Designing a minibinder for a Chlamydiota ribosomal-protein-alanine N-acetyltransferase

Target sequence: MNRQKTPLSHLNFRLTDRSDAPYLTKWLSDPEVLHWFPMLTQPEVADAIRIWIGYSHFGSGITVEHNNVPCAMATLYIQAYEKLKHTCLFSIIVQKDKRGCGIGHLLMEDLMKLAQEKFNISILHLEVYEGNPARKMYAKLGFVEFGRQERFIKEKNTYLAKVFMQKRLI

Starting binder, 66 residues: MKFSKDVKRLLRQMLHFKERLGLSFEFVLKEAKKREEAYENGTFDQDKNHFDFMDDVVEELKKQKK

Folding the sequences together gives this model.
């Protein structure tokens, strides 16, 4: 990687592969991390991980390593429909202990480059729950809110909205 | 047709990629049957089978591009 890594040294960015699945499993086992995802049960989490890691077969995921240990991951949920393939949803996760250090921002810059250069994607979009601090990061990266579903998540007596944001890459 | 619990877990992955990649119903059904045969023959590996499915998807997409 040729980008300047201001907050951390010893970061390596590489394509995600099958060996990364256990790390994603470990990170999503933390309730504070899982809170920002729709999965509740272990089978639901396992299904989501299979889908996430399945995209590695297309070279559409990035894994960040700190001192050779995975600490963050992102994937493009690429699609093949000709009318839609210029747009792409993605997911990103940063290991809890590594958040707040700029890793997510650097990973997003690398993901946007991958999307544009390898997959000819011109619009990235995301879904994020209200209250998620990642919304500030997305705004700084130039993502703009274009939609909102009130009361999307229901947990006991509380509700969270789902926020839709997008960015034109070209 | 009935699928084992382990093959049913793969159906969510199969349907997701069917939708995203425009794979035919026939391809997905063939894949589900292939995994059920492996389950019945004692060669099913739950960790390996979801990767094997993705290998088959990549090959199918190459055929469609040619």
């Amino acid at each position: 990687m040729n980008r300047q890594k201001t907050p951390l040294s010893h970061l390596n960015f590489r394509l995600t592969d099958r060996s990364d699945a256990p790390y994603l499993t470990k990170w999503l086992s933390d309730p504070e991390v899982l809170h920002w995802f729709p999965m509740l049960t272990q089978p639901e989490v396992a299904d989501a991980i299979r889908i996430w890691i399945g995209y590695s077969h297309f070279g559409s995921g990035i894994t960040v390593e700190h001192n050779n240990v995975p600490c963050a991951m992102a994937t493009l949920y690429i699609q093949a429909y000709e009318k839609l393939k210029h747009t792409c949803l993605f997911s990103i996760i940063v290991q809890k202990d590594k958040r707040g250090c700029g890793i997510g921002h650097l990973l997003m810059e690398d993901l946007m480059k991958l999307a544009q250069e390898k997959f000819n994607i011109s619009i990235l979009h995301l879904e994020v729950y209200e209250g998620n601090p990642a919304r500030k990061m997305y705004a700084k990266l130039g993502f703009v809110e274009f939609g909102r579903q009130e009361r999307f998540i229901k947990e006991k007596n509380t509700y969270l909205a789902k926020v839709f944001m997008q960015k034109r890459l070209i | 047709m009935k699928f084992s619990k382990d093959v049913k877990r793969l159906l969510r992955q199969m349907l997701h990629f069917k939708e995203r990649l425009g794979l035919s119903f026939e391809f997905v059904l063939k894949e589900a049957k292939k995994r059920e045969e492996a389950y019945e023959n004692g060669t099913f590996d739950q960790d390996k089978n979801h990767f094997d499915f993705m290998d088959d998807v990549v090959e199918e997409l190459k055929k469609q591009k040619k």

The site combines target helix residues, including Arg18, Asp47, Arg50, Ile51, Gly54, Tyr55, His57 and Phe58, with a target loop spanning Tyr77 to Tyr81. The binder meets it with helices 1 and 3. Below, target residues are always labelled as such, and all others belong to the binder. Every structure and effect described is computed by a model, not measured.

What does Leu21Asp do to the starting design, where Leu21 in helix 1 rests against target Phe58?

Prediction: It is predicted to impair binding severely, and no reliable pose emerges. A charged carboxylate probably suits this hydrophobic spot poorly.

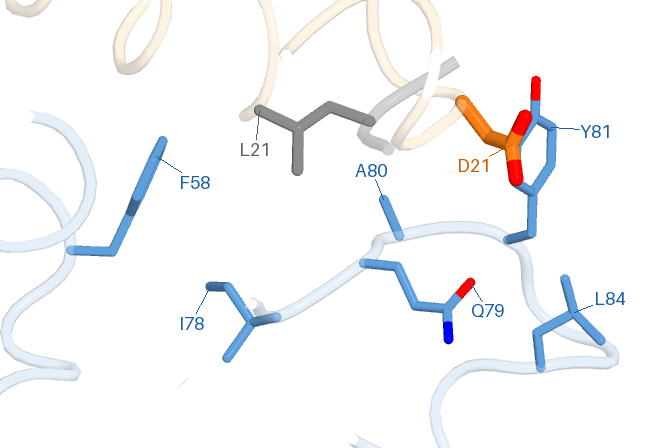
Leu21Asp laid onto the earlier pose, with the old side chain gray, the new one orange and target residues, including Phe58 and Ile78, blue. Each close-up shows one of several predicted models, with close polar atoms joined by dashes; the text goes by what most predictions agree on, which may be fewer bonds.

What about Leu21Met+Asn49Asp, changing the same leucine and a helix 3 residue with no lasting target contact?

Prediction: Predicted affinity increases, and this mutant becomes the running best. Met21 keeps target Phe58 and reaches target Ile78 and Gln79, while Asp49 stays unengaged. Methionine's longer reach may help, but the two edits are not tested separately.

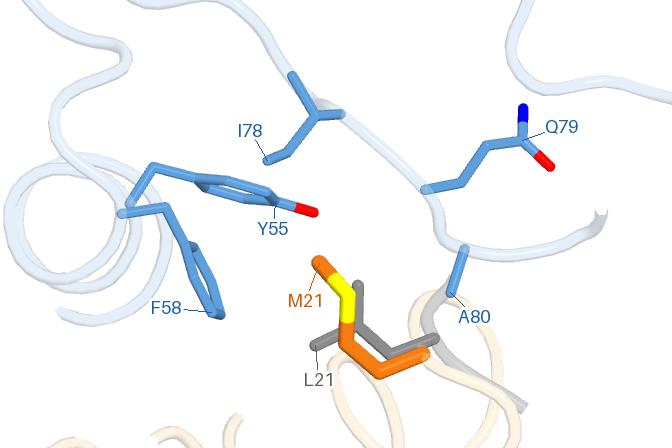
Leu21Met beside target Phe58, Ile78 and Gln79.

How does Met21Leu+Val58Phe fare, given that Met21 spans target Phe58 and the loop, and Val58 in helix 3 touches target His57 and Phe58?

Prediction: The pair is predicted to impair binding. Both new side chains touch only target Phe58. Shorter reach at position 21 or crowding at position 58 could be responsible.

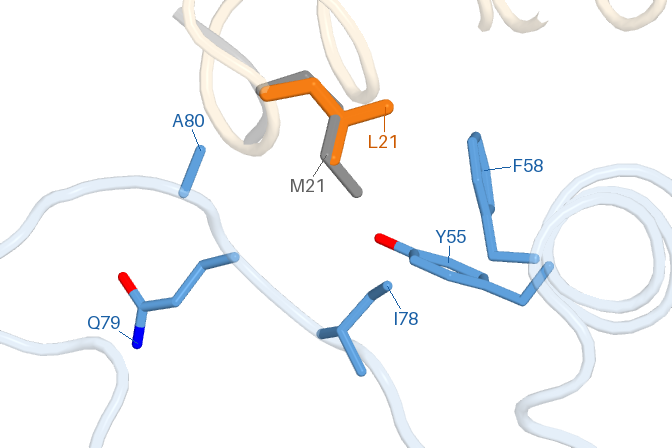
Met21Leu beside target Phe58, Ile78 and Gln79.

His50 in helix 3 leans on target Arg50. What follows from His50Asn?

Prediction: Predicted affinity is about unchanged, and the edit is not kept. Asn50 also meets target Arg50, suggesting that a smaller polar group can fill histidine's role.

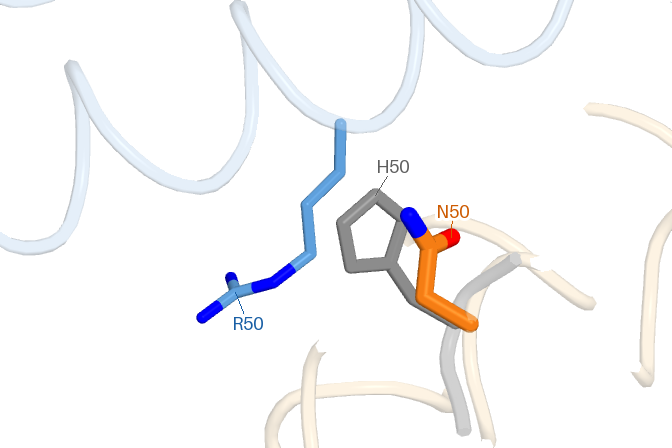
His50Asn next to target Arg50.

Gln13 in helix 1 only grazes target Arg50 and Ile51. What does Gln13Leu do?

Prediction: It is predicted to improve binding and joins the running best. Leu13 settles against both residues, although Met21 loses its loop contacts. Leucine probably matches the isoleucine and the arginine's hydrocarbon stem better than a polar amide does.

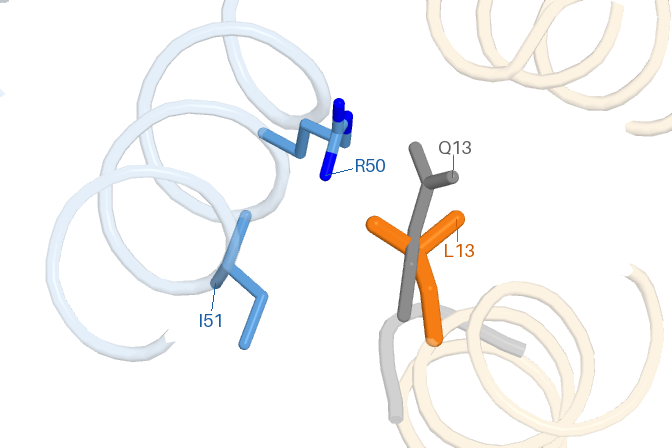
Gln13Leu with target Arg50 and Ile51.

Phe51 in helix 3 lies against target Arg18. What is the effect of Phe51Ile?

Prediction: Predicted affinity decreases. Ile51 still touches target Arg18, but the salt bridge from Asp55 to that arginine disappears. A flat ring may position the arginine better than a branched chain.

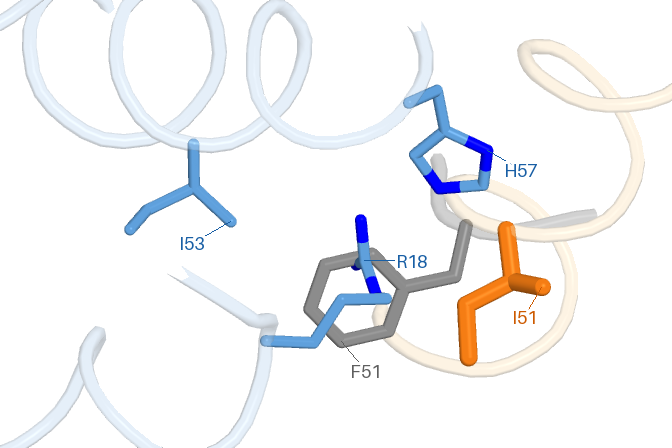
Phe51Ile with target Arg18, Ile53 and His57.

Arg20 in helix 1 hydrogen-bonds to target Tyr55 and the backbone of target Tyr77 and Ala80, and touches target Gln79. Binder Asp47 in helix 3 forms a salt bridge with target Arg50. What happens with Arg20Ile+Asp47Glu?

Prediction: Predicted affinity decreases sharply. Ile20 contacts target Tyr55 and Ala80 without hydrogen bonds, and Glu47 loses the salt bridge despite keeping the charge. Either loss could contribute.

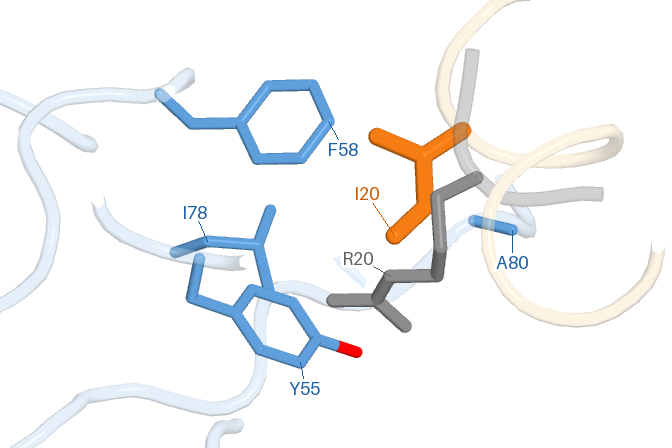
Arg20Ile near target Tyr55 and Ala80, with the old binder laid onto the new pose.

What does Asp47Leu alone do, at the binder position paired with target Arg50?

Prediction: It is predicted to impair binding. Leu47 finds no stable partner, and the bridge from Asp55 to target Arg18 also goes. The aspartate's charge pairing appears to matter.

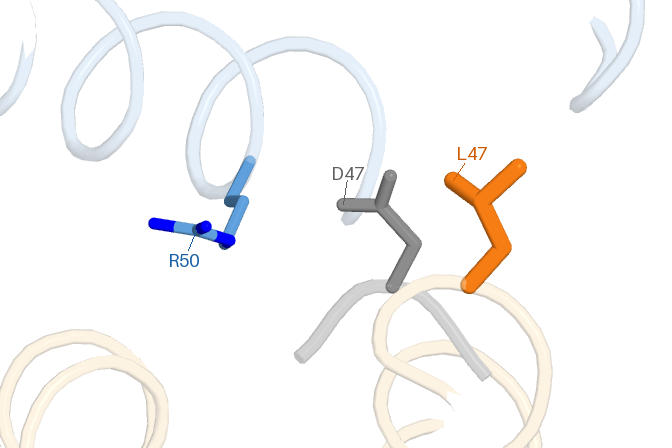
Binder Asp47Leu near target Arg50.

Glu19 in helix 1 brushes target Tyr81, while Met54 in helix 3 covers target Gly54, His57 and Phe58. How does Glu19Arg+Met54Leu compare with the running best?

Prediction: Predicted affinity decreases. Arg19 remains peripheral, while Leu54 misses target Phe58, as does Leu61 now. Thinner packing around that ring is a plausible cause, though the charge reversal cannot be excluded.

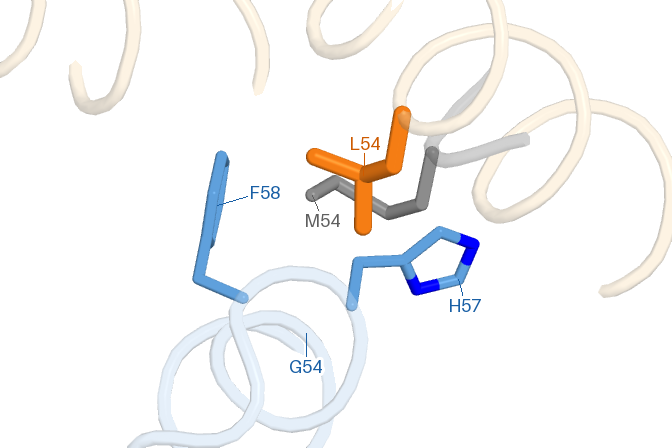
Met54Leu with target Gly54, His57 and Phe58.

What does Arg20Trp do in place of the arginine that hydrogen-bonds to target Tyr55 and the loop?

Prediction: It is predicted to impair binding greatly. Trp20 lies against target Tyr77 and Gln79 and keeps the backbone bond to target Ala80, but the hydrogen bonds to target Tyr55 and Tyr77 vanish. Bulk apparently cannot replace them.

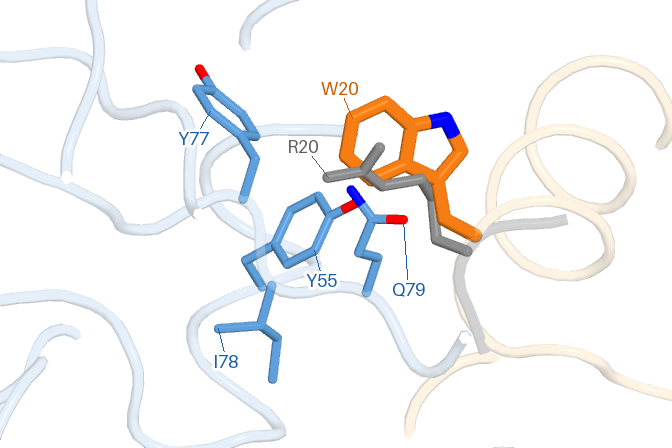
Arg20Trp with target Tyr55, Tyr77 and Gln79.

What about Arg20Ile+Asp47Asn, changing that loop-binding arginine and the aspartate paired with target Arg50?

Prediction: Predicted affinity again decreases steeply. Ile20 touches target Tyr55, Phe58, Ile78 and Ala80, while Asn47 holds no steady contact. The new packing seems unable to offset the polar interactions lost at both positions.

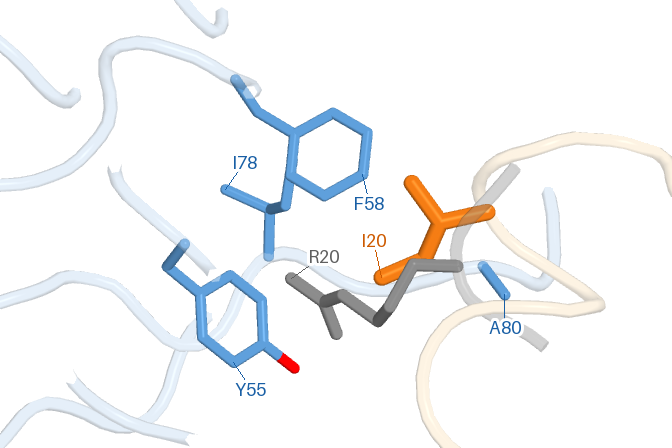
Arg20Ile near target Tyr55, Phe58, Ile78 and Ala80, with the old binder laid onto the new pose.

Phe17 in helix 1 sits over target Gly54, Tyr55 and Phe58. What follows from Phe17Val?

Prediction: This mutant is predicted to impair binding severely. Val17 makes no lasting contact, and neighboring His16 loses its packing against target Tyr55. Valine is probably too short to fill the space above the glycine.

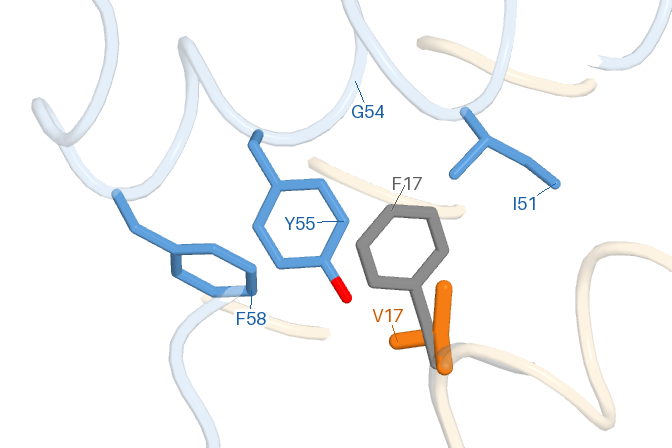
Phe17Val with target Ile51, Gly54, Tyr55 and Phe58.

His50 now touches target Arg50 and hydrogen-bonds to its backbone. What does His50Phe do?

Prediction: Predicted affinity increases, making this the running best. Phe50 gives up the hydrogen bond but contacts both target Arg50 and Gly54, and Phe17 gains target Ile51. A nonpolar ring likely covers the surface by the glycine better than histidine or asparagine does.

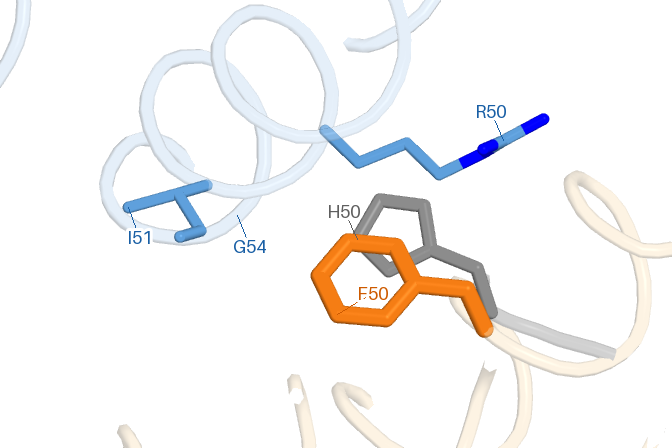
His50Phe with target Arg50, Ile51 and Gly54.

Met21 at this stage contacts only target Phe58. How does Met21Glu fare?

Prediction: It is predicted to impair binding, although Glu21 still reaches that ring. As with aspartate here, the likely cost is placing a charge against a hydrophobic surface.

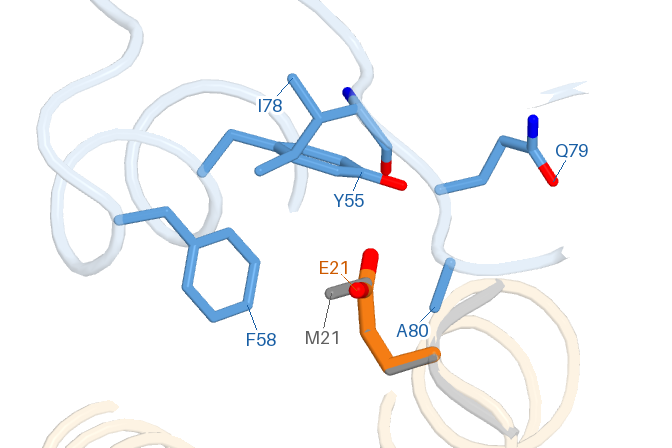
Met21Glu beside target Tyr55, Phe58 and Ile78.

Leu61 in helix 3 also rests on target Phe58. What is the effect of Leu61Phe?

Prediction: Predicted affinity decreases. Phe61 leaves target Phe58 and merely skims target Ala80, so the rigid ring may not fit where leucine does.

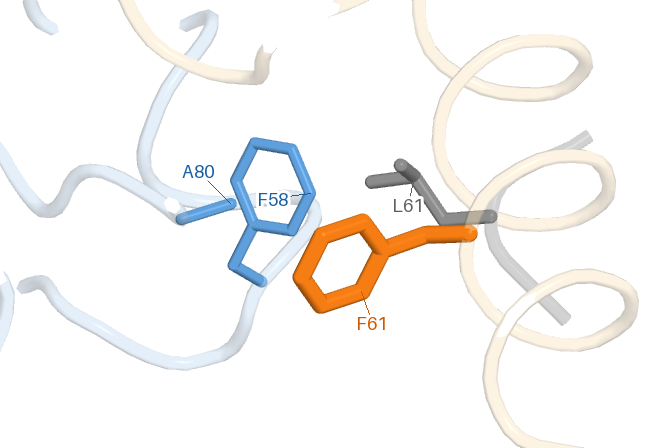
Leu61Phe near target Phe58 and Ala80.

Asp52 in helix 3 has no stable contact with the target. What happens with Asp52Glu?

Prediction: Predicted affinity holds about level, and the running best stands. Glu52 is likewise unengaged, as might be expected for a conservative edit outside the interface.

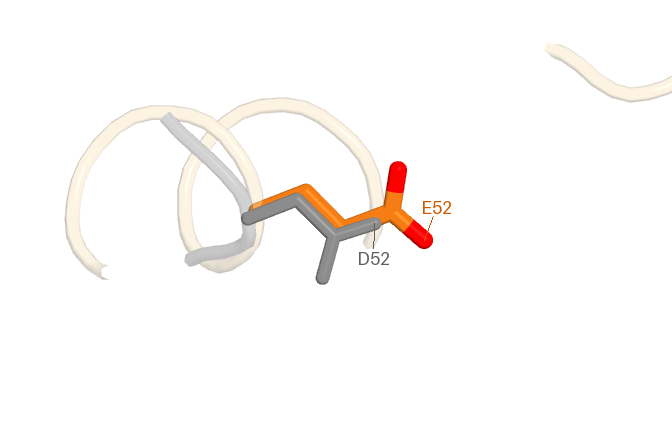
Asp52Glu, with no target residue close enough to draw.

Leu13 now packs against target Asp47, Arg50 and Ile51. What does Leu13Tyr do?

Prediction: Binding is predicted to stay much the same, so leucine remains. Tyr13 keeps the packing and adds hydrogen bonds to target Asp47 and Arg50. Losses elsewhere, including the contact of Phe17 with target Ile51, may cancel any gain.

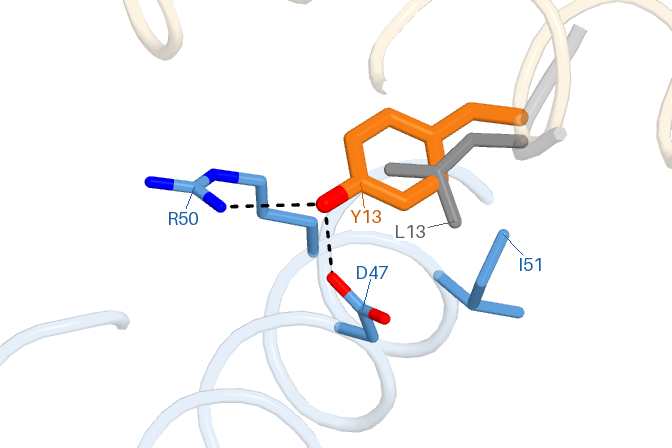
Leu13Tyr with target Asp47, Arg50 and Ile51.

Phe17 contacts target Ile51, Gly54, Tyr55 and Phe58, while Phe51 contacts target Arg18, Ile53 and His57. What follows from Phe17Asn+Phe51Asp?

Prediction: Predicted affinity decreases greatly. Asn17 scarcely reaches target Tyr55, while Asp51 forms a salt bridge with target Arg18 and a hydrogen bond with target His57. Asp55 loses its own bridge. The new polar links probably cannot repay the loss of two aromatic rings.

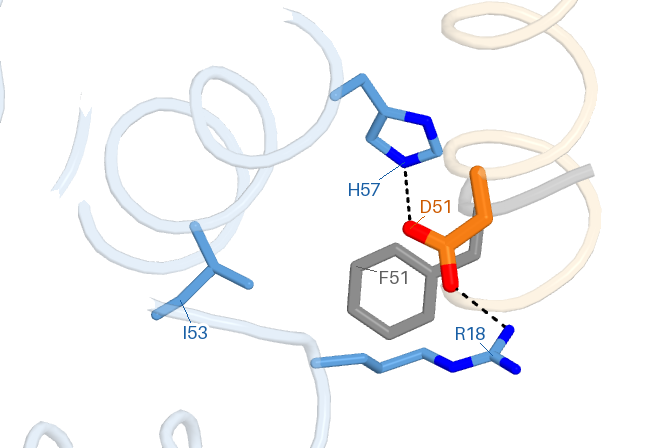
Phe51Asp with target Arg18, Ile53 and His57.

What does Leu61Arg do, replacing the leucine that lies against target Phe58?

Prediction: Predicted affinity is essentially unchanged, and the edit is not carried forward. Arg61 keeps the contact, perhaps because its flexible stem can lie along the ring while its charge stays in water.

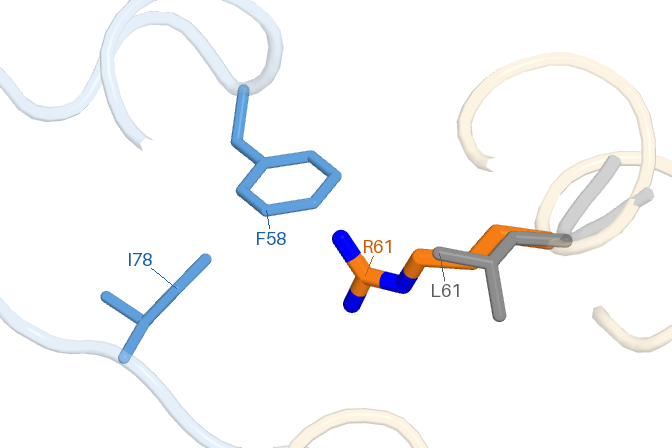
Leu61Arg near target Phe58 and Ile78.

The best design overall carries Gln13Leu+Leu21Met+Asn49Asp+His50Phe. Its predicted affinity is far higher than that of the starting design, and its interface is modelled with confidence.

Final sequence: MKFSKDVKRLLRLMLHFKERMGLSFEFVLKEAKKREEAYENGTFDQDKDFFDFMDDVVEELKKQKK

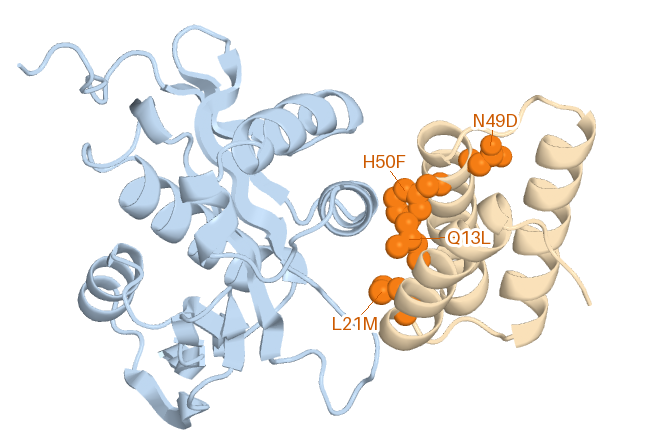
The final complex, with the target pale blue, the binder pale orange and the side chains changed from the start as orange spheres.

The predictions favor a hydrophobic center over target Ile51, Gly54, Tyr55 and Phe58, with polar anchors around it. The packing calls for aromatic rings at binder positions 17, 50 and 51, and leucine or tyrosine at 13. Methionine at 21 and 54 and valine at 58 are also favored, though that evidence comes largely from paired edits. Position 61 accepts leucine or arginine, both able to reach target Phe58. The anchors are Arg20, hydrogen-bonded to the target loop, and binder Asp47, paired with target Arg50. Asp55 also pairs with target Arg18 but is never edited.

The predictions disfavor acids at position 21, small side chains at 17, phenylalanine at 61, and hydrophobic replacements for Arg20 or binder Asp47. Extra hydrogen bonds do not by themselves raise predicted affinity, and at position 50 the model prefers broader nonpolar contact to keeping one.